Student: The target is a DUF1653 domain-containing protein from Cytophagales: MNQKDYLVKATNNKDYNIRLCEILATGSETEACDKIYIIYKTPEGEYLKRVKHFHPMSGAPDVTYEIISSKEFAHYQQQKLI
The starting design is an antibody Fv: VH: EVQLVESGGGLIQPGGSLRLSCAASGFTFSSYVMSWVRQAPGKGLEWVSVIYLNGNTYYADSVKGRFTISRDNSKNTLYLQMSSLRAEDTAVYYCARDRFQSFRYWGQGTMVTVSS VL: DIQMTQSPFTLSASVGDRVTITCRASQSDENSHNWYQQKPGKAPKLLIYAALILASGVPSRFSGSESGTDFTLTISSLQPEDFATYYCQQSENDIYTFGQGTKVEIK

Folding the sequences together gives this model.
Amino acid sequence: MNQKDYLVKATNNKDYNIRLCEILATGSETEACDKIYIIYKTPEGEYLKRVKHFHPMSGAPDVTYEIISSKEFAHYQQQKLI
Amino acid sequence: EVQLVESGGGLIQPGGSLRLSCAASGFTFSSYVMSWVRQAPGKGLEWVSVIYLNGNTYYADSVKGRFTISRDNSKNTLYLQMSSLRAEDTAVYYCARDRFQSFRYWGQGTMVTVSS
Amino acid sequence: DIQMTQSPFTLSASVGDRVTITCRASQSDENSHNWYQQKPGKAPKLLIYAALILASGVPSRFSGSESGTDFTLTISSLQPEDFATYYCQQSENDIYTFGQGTKVEIK
Repeated sequence: MNQKDYLVKATNNKDYNIRLCEILATGSETEACDKIYIIYKTPEGEYLKRVKHFHPMSGAPDVTYEIISSKEFAHYQQQKLI
Repeated sequence: EVQLVESGGGLIQPGGSLRLSCAASGFTFSSYVMSWVRQAPGKGLEWVSVIYLNGNTYYADSVKGRFTISRDNSKNTLYLQMSSLRAEDTAVYYCARDRFQSFRYWGQGTMVTVSS
Repeated sequence: DIQMTQSPFTLSASVGDRVTITCRASQSDENSHNWYQQKPGKAPKLLIYAALILASGVPSRFSGSESGTDFTLTISSLQPEDFATYYCQQSENDIYTFGQGTKVEIK
């Protein structure tokens, strides 16, 4: 596998190497949610949120990456569900 | 309380057809994606097929064109219609409840043997 | 189909050992990776889903990790009941793939 398999593009259009990131949290937002998230800490100290959105109605999930604030991260720390 | 019970397995000749059923209980069947997974004797797990809530279906390349997954929500039953069976289709067939593209609940399996 | 390379194929360990099983996908690091335990004559049991999340009722000695296309299952302190075969599984574009399996022998 090459290094491109670890590079992801966030919604701010910046590339991140998730191999260099620390996993801080995982979970789903609610019991009925079709979304699973992982929150990373980047080497620069940013919070990078990966969301995988499952579509039981019709097909394959999609994945997005977004930089979130420390305030928003605090909300996800309360939601260690499963 | 979640239960999945497969049936319809047996001995069949190559080229034959067989229909498997999976009876579901203990959950709202119509709200869950369902899959078939098989395991040849002494071998690993192989995913076979999935059916989504809107009726979309997908298949492993090894069975595409020969197997058809379907469901009847009024009977809480998942089906696998198998045709043009080959020796390599010999396996225990499991139905599984699919969420987050993972399989939390499995049936006990039903054995299909394809042999001359 | 995605190729999954699971290693090792077999592993011998003593009770109390830390055991790590690795699965490497041939494509895409954005798919959920799942881990299953299977004992002879039984259906598989989900251990880990979404690479990292422990399924309900699974002991905390099991954990998952991911780094790109490399996914691991770790048993922090192997117990006698952990003798089993372990499978990784992932999906891409509605196609699901299992690894070849790792048989863990307790000795």
How does it sit?

Tutor: Every structure and outcome here is a computer prediction, with no laboratory measurement behind it. H: and L: mark the antibody's heavy and light chains, each numbered sequentially; target residues have no prefix. CDR-H2 lies along the target loop from P56 to G59, hydrogen-bonding to its backbone. In CDR-H3, H:F100 rests against D34, I36 and F54. The light chain covers strand residues I23, T26, I36 and I38, and reaches K52 and A60.

Student: What do H:V33F and H:F100L do? The valine touches P56, and the phenylalanine D34, I36 and F54.

Tutor: Together they are predicted to impair binding. No reliable pose emerges, so new contacts are unknown. A ring might crowd P56, but either mutation could be responsible.

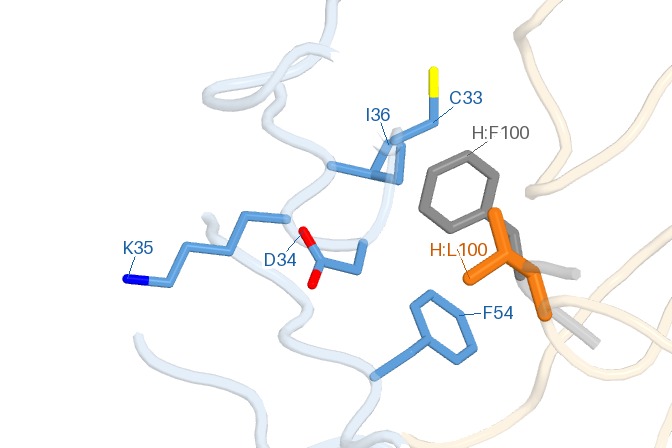
H:F100L near D34, I36 and F54, with the old side chain gray, the new one orange and target residues blue. Each close-up shows one of several predicted models, with close polar atoms joined by dashes; only those that persist from model to model count as bonds in the text.

Student: What about H:N54I, H:R99M and L:S32N? The old residues hydrogen-bond to M57, the backbone of E31 and C33, and K52, respectively.

Tutor: This design scores below the start and cannot be placed with confidence. Replacing polar side chains with hydrophobic ones may cost hydrogen bonds.

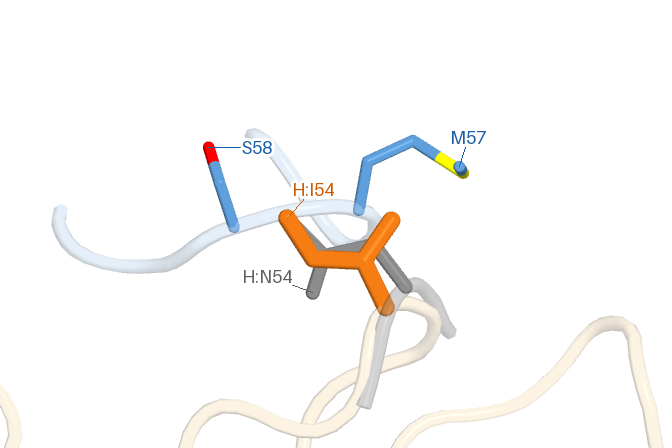
H:N54I beside M57 and S58.

Student: And H:R99K, H:F100L and L:Y49L? The arginine bonds to E31 and C33, while both rings touch I36.

Tutor: It scores about level with the start, which remains the best design so far. H:K99 forms a salt bridge with D34, H:L100 keeps the phenylalanine's partners, and L:L49 touches I36 and L81, while L:E30 loses its bond to K52. Leucine seems tolerable at H:100, casting suspicion on the earlier H:V33F.

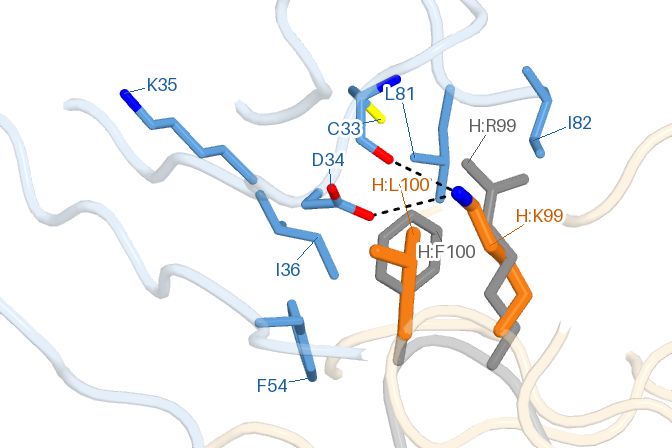
H:F100L and H:R99K near C33, D34, I36 and F54.

Student: H:Y52 lies against P56, S58 and G59, and L:S32 hydrogen-bonds to K52. How do H:Y52F and L:S32R fare?

Tutor: The calculation strongly disfavors them and gives no dependable pose. Arginine may crowd or repel K52, or the missing tyrosine hydroxyl may matter.

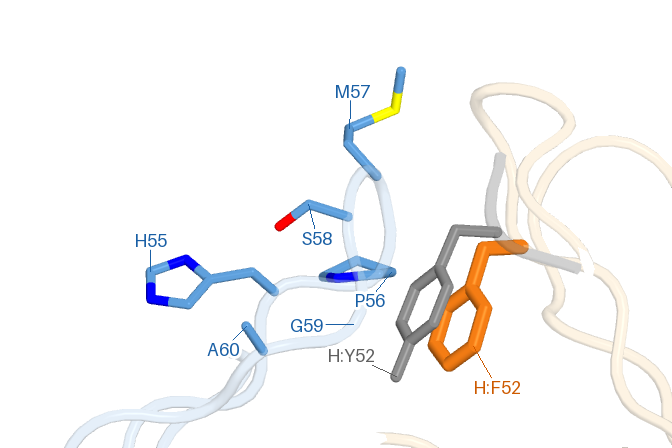
H:Y52F beside P56, S58 and G59.

Student: Take H:F100M, at the D34, I36 and F54 patch, with L:N31S, where asparagine only grazes K52.

Tutor: Predicted binding is essentially unchanged, so the start stays. Methionine covers the same patch, suggesting that a flexible hydrophobic chain can stand in for the ring. The L:S31 backbone bonds to K52 and L:S32 meets F54, but L:Y49 leaves I36.

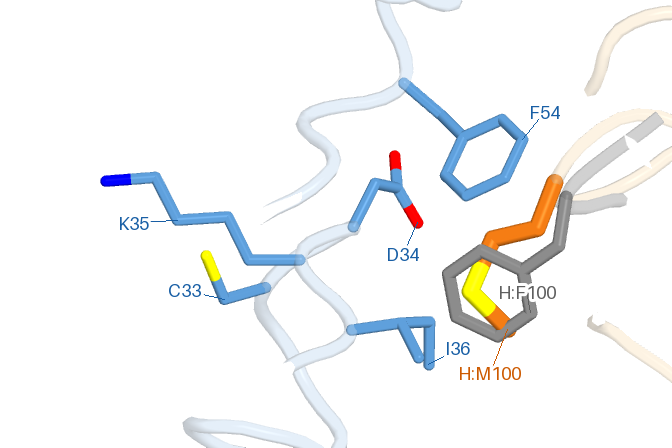
H:F100M near D34, I36 and F54.

Student: What of H:N56Y and H:R99E? Both old residues bond to target backbone, asparagine at S58 and arginine at E31 and C33.

Tutor: That makes a much poorer predicted binder, with no trustworthy pose. Glutamate could be repelled by E31 and D34, and tyrosine may not fit where asparagine does.

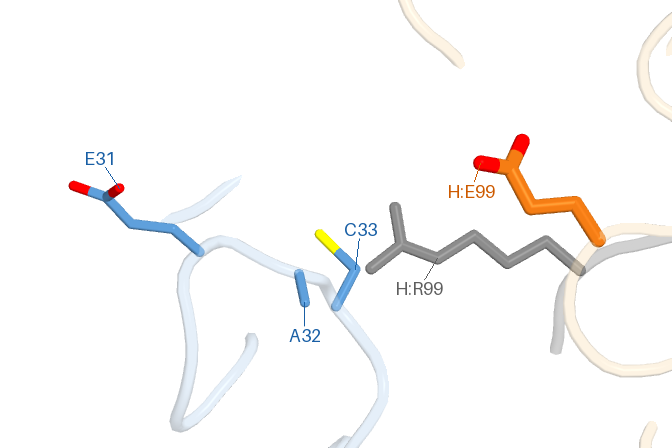
H:R99E beside E31, A32 and C33.

Student: And H:N54G with L:Q27Y? The asparagine contacts M57 and S58; the glutamine has no steady partner.

Tutor: These are predicted to improve binding, and both are carried forward. H:G54 keeps the backbone-to-backbone bond with M57, and L:Y27 packs against Y6. L:N31 gains a backbone bond to K52 as L:S32 loses its hydrogen bond there. Aromatic packing may help, as may glycine's backbone freedom, but their effects are not separated.

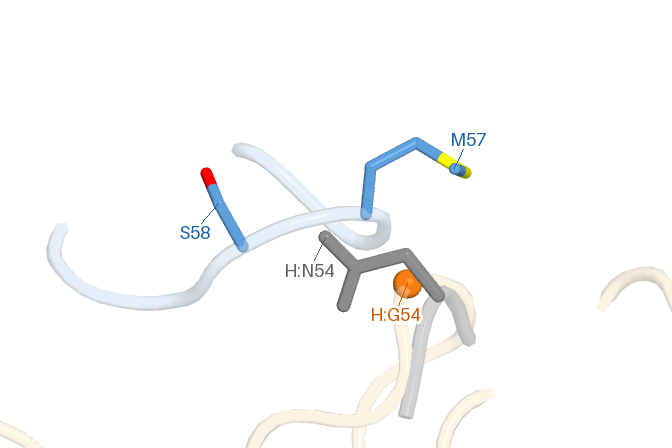
H:N54G beside M57 and S58.

Student: What happens with H:Y52I and H:Y58V? The first tyrosine meets P56, S58 and G59; the second just brushes S58.

Tutor: The design scores far below the best design so far, and its placement is uncertain. Perhaps a short, branched side chain cannot replace the broad face that H:Y52 offers the loop.

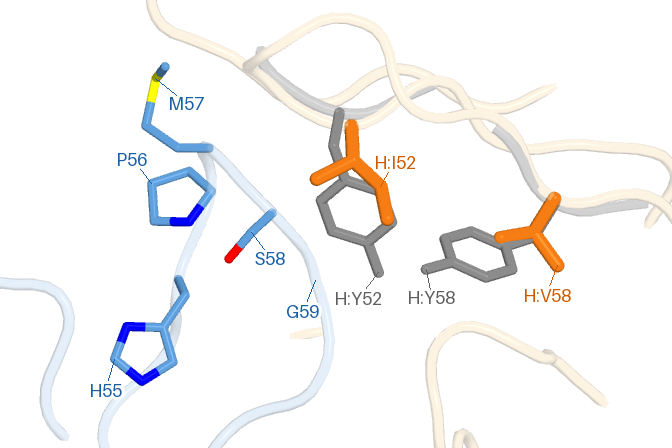
H:Y52I and H:Y58V laid onto the earlier design's pose, near P56, S58 and G59.

Student: Consider H:G54D and L:D29R. The glycine bonds to M57, while the aspartate now touches V63 and hydrogen-bonds to K52 and Y65.

Tutor: They are predicted to destabilize the complex greatly. Without a credible pose, I can only infer that long, positive arginine disrupts the Y65 bond, or that aspartate suits the CDR-H2 turn poorly.

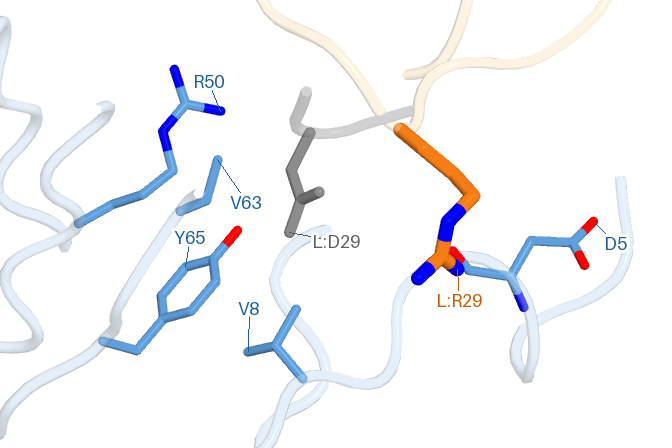
L:D29R laid onto the earlier design's pose, near R50, V63 and Y65.

Student: How about L:A50G and L:N93D? The alanine rests on I36, and the asparagine makes no lasting contact.

Tutor: The calculation favors this pair, giving a new best design so far. L:G50 hardly reaches I36, and L:D93 has no steady partner. L:I53 now meets I36 while L:Y49 leaves it. Removing a methyl group may allow repacking, though the contacts do not clearly explain the gain.

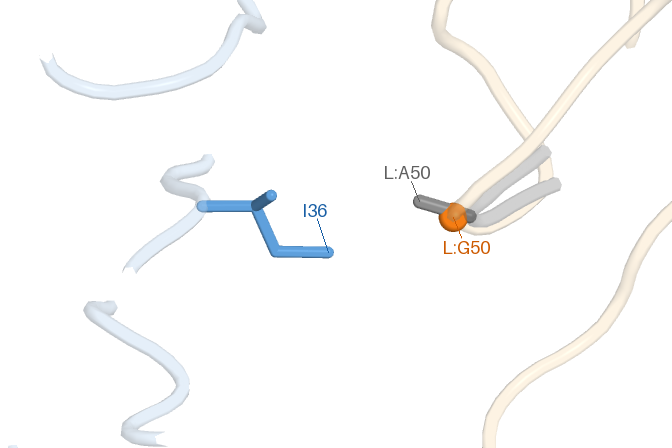
L:A50G beside I36.

Student: What about H:R99Q and L:E30K? The arginine now bonds to the C33 backbone; the glutamate skims K52, P61, D62 and V63.

Tutor: This is a poorer predicted binder, so it is dropped. H:Q99 bonds to the E31 backbone, and L:K30 stays peripheral. Despite new contacts at M57 and G59, H:N56 loses its S58 bond, H:Q101 leaves P61, and L:D94 stops packing against A60. Those losses may outweigh the gains.

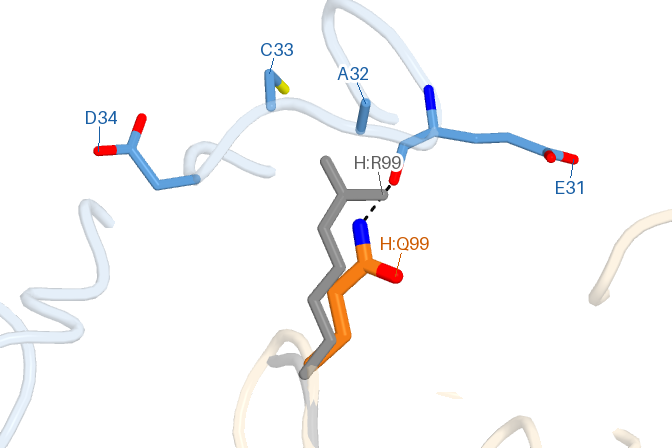
H:R99Q near E31, C33 and D34.

Student: Suppose H:R99Q and L:E30K come with L:D94N. That aspartate touches G59 and A60, bonding to the A60 backbone.

Tutor: The trio is predicted to stabilize the complex, and all three are kept. L:N94 retains those contacts, H:Q99 hydrogen-bonds to D34, H:F100 adds K35, and L:Y49 bonds to S28, although L:D29 loses its K52 bond. Only L:D94N distinguishes this design from the previous one, so it makes the difference in this setting. A neutral amide may be easier to hold against the loop than a charge.

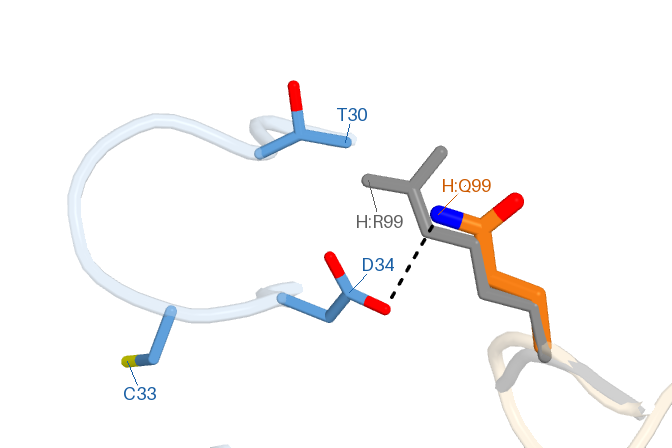
H:R99Q near T30, C33 and D34.

Student: What if H:G54N and L:Y27Q restore the original residues? The glycine bonds to M57, and the tyrosine lies against D5 and Y6.

Tutor: The reversal scores below the best design so far. H:N54 adds packing with M57, while L:Q27 keeps D5 but loses Y6. That fits a useful aromatic contact, though again both positions change together.

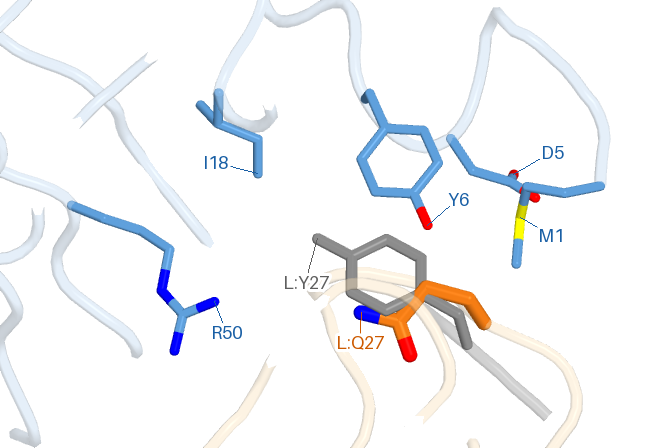
L:Y27Q near D5 and Y6.

Student: And H:V33L, H:Q99I and L:Y49R? The valine meets P56, the glutamine D34, and the tyrosine S28 and I36.

Tutor: They are predicted to impair binding severely, and the pose shifts. H:L33 scarcely reaches P56, H:I99 has no stable partner, and L:R49 bonds to the backbone of A32 and C33. H:Y52 and H:L53 both lose P56, so a disturbed grip on that loop is a plausible cause.

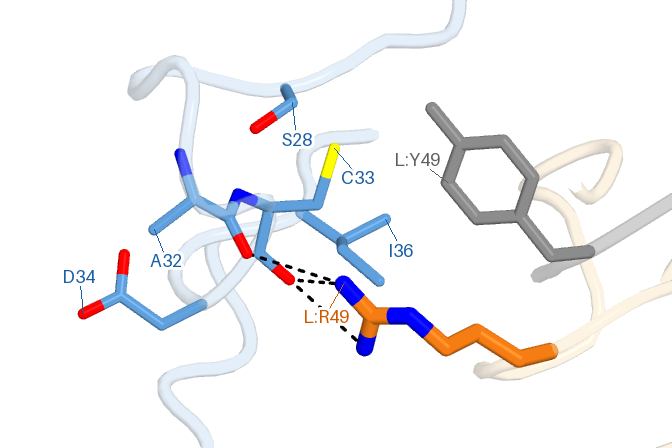
L:Y49R near S28, A32, C33 and I36.

Student: H:Y58 and L:D93 only graze S58 and A60, respectively. What do H:Y58Q and L:D93F do?

Tutor: The calculation disfavors them. Neither new residue holds a contact. H:N56 loses its S58 bond and H:Q99 trades D34 for the E31 backbone, so the cost may be indirect.

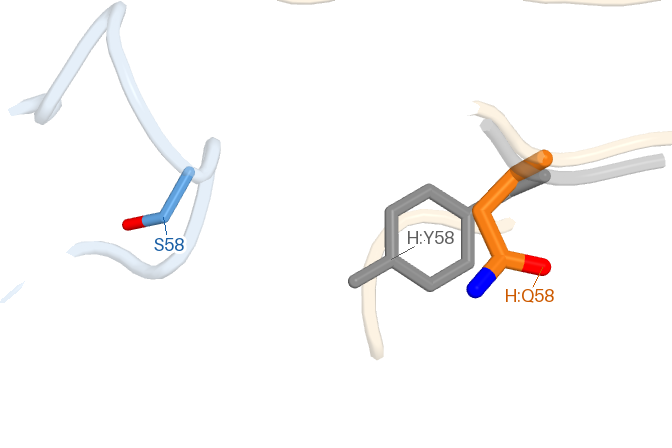
H:Y58Q beside S58.

Student: How do H:G54N, H:Q99K and L:K30E fare? Glycine bonds to M57, glutamine bonds to D34, and lysine brushes K52, P61 and V63.

Tutor: They give a poorer predicted binder. H:N54 adds contacts with M57 and S58, H:K99 bonds to C33 and forms a salt bridge with D34, and L:E30 meets V63. However, H:F100 loses K35 and L:Y49 loses I36. The new polar bonds may not repay the lost packing.

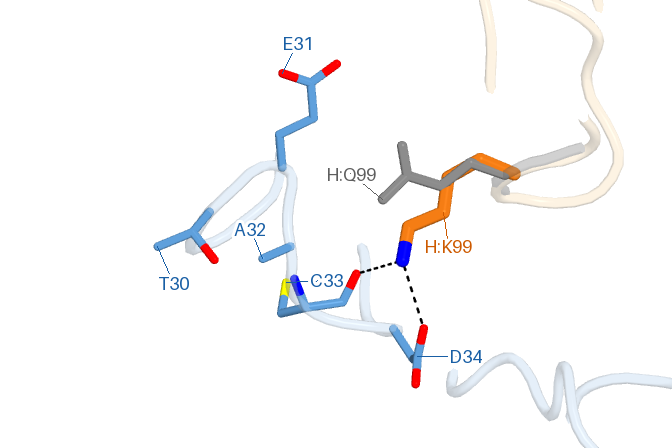
H:Q99K near C33 and D34.

Student: Which design is best overall?

Tutor: The one carrying H:N54G, H:R99Q, L:Q27Y, L:E30K, L:A50G, L:N93D and L:D94N. It scores far above the start and has a confidently predicted interface: VH: EVQLVESGGGLIQPGGSLRLSCAASGFTFSSYVMSWVRQAPGKGLEWVSVIYLGGNTYYADSVKGRFTISRDNSKNTLYLQMSSLRAEDTAVYYCARDQFQSFRYWGQGTMVTVSS VL: DIQMTQSPFTLSASVGDRVTITCRASYSDKNSHNWYQQKPGKAPKLLIYGALILASGVPSRFSGSESGTDFTLTISSLQPEDFATYYCQQSEDNIYTFGQGTKVEIK

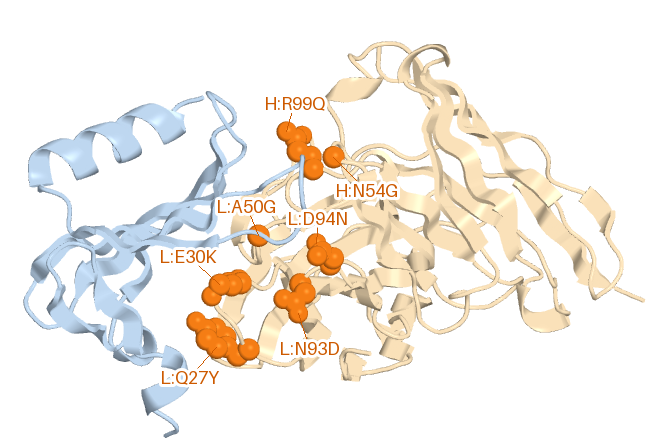
The whole final complex, with the target pale blue, the binder pale orange and side chains that differ from the start as orange spheres.

Student: What does this target want from a binder?

Tutor: The predictions favor a close fit to the loop from P56 to A60: packing from small H:V33 and aromatic H:Y52, backbone bonds from H:L53 and H:G54, and neutral amides at H:N56 and L:N94. The patch around I36 and F54 takes a sizeable hydrophobic residue at H:100, with polar H:Q99 alongside for D34. On the strands, L:Y49, L:L52 and L:I53 supply hydrophobic packing and L:D29 bonds to Y65, while aromatic L:Y27 meets the helix at Y6.

They disfavor designs that enlarge H:V33, replace H:Y52, put an acidic or hydrophobic residue at H:99, or bring arginine to L:29, L:32 or L:49. Those mutations all come in combinations, so each is only a suspect.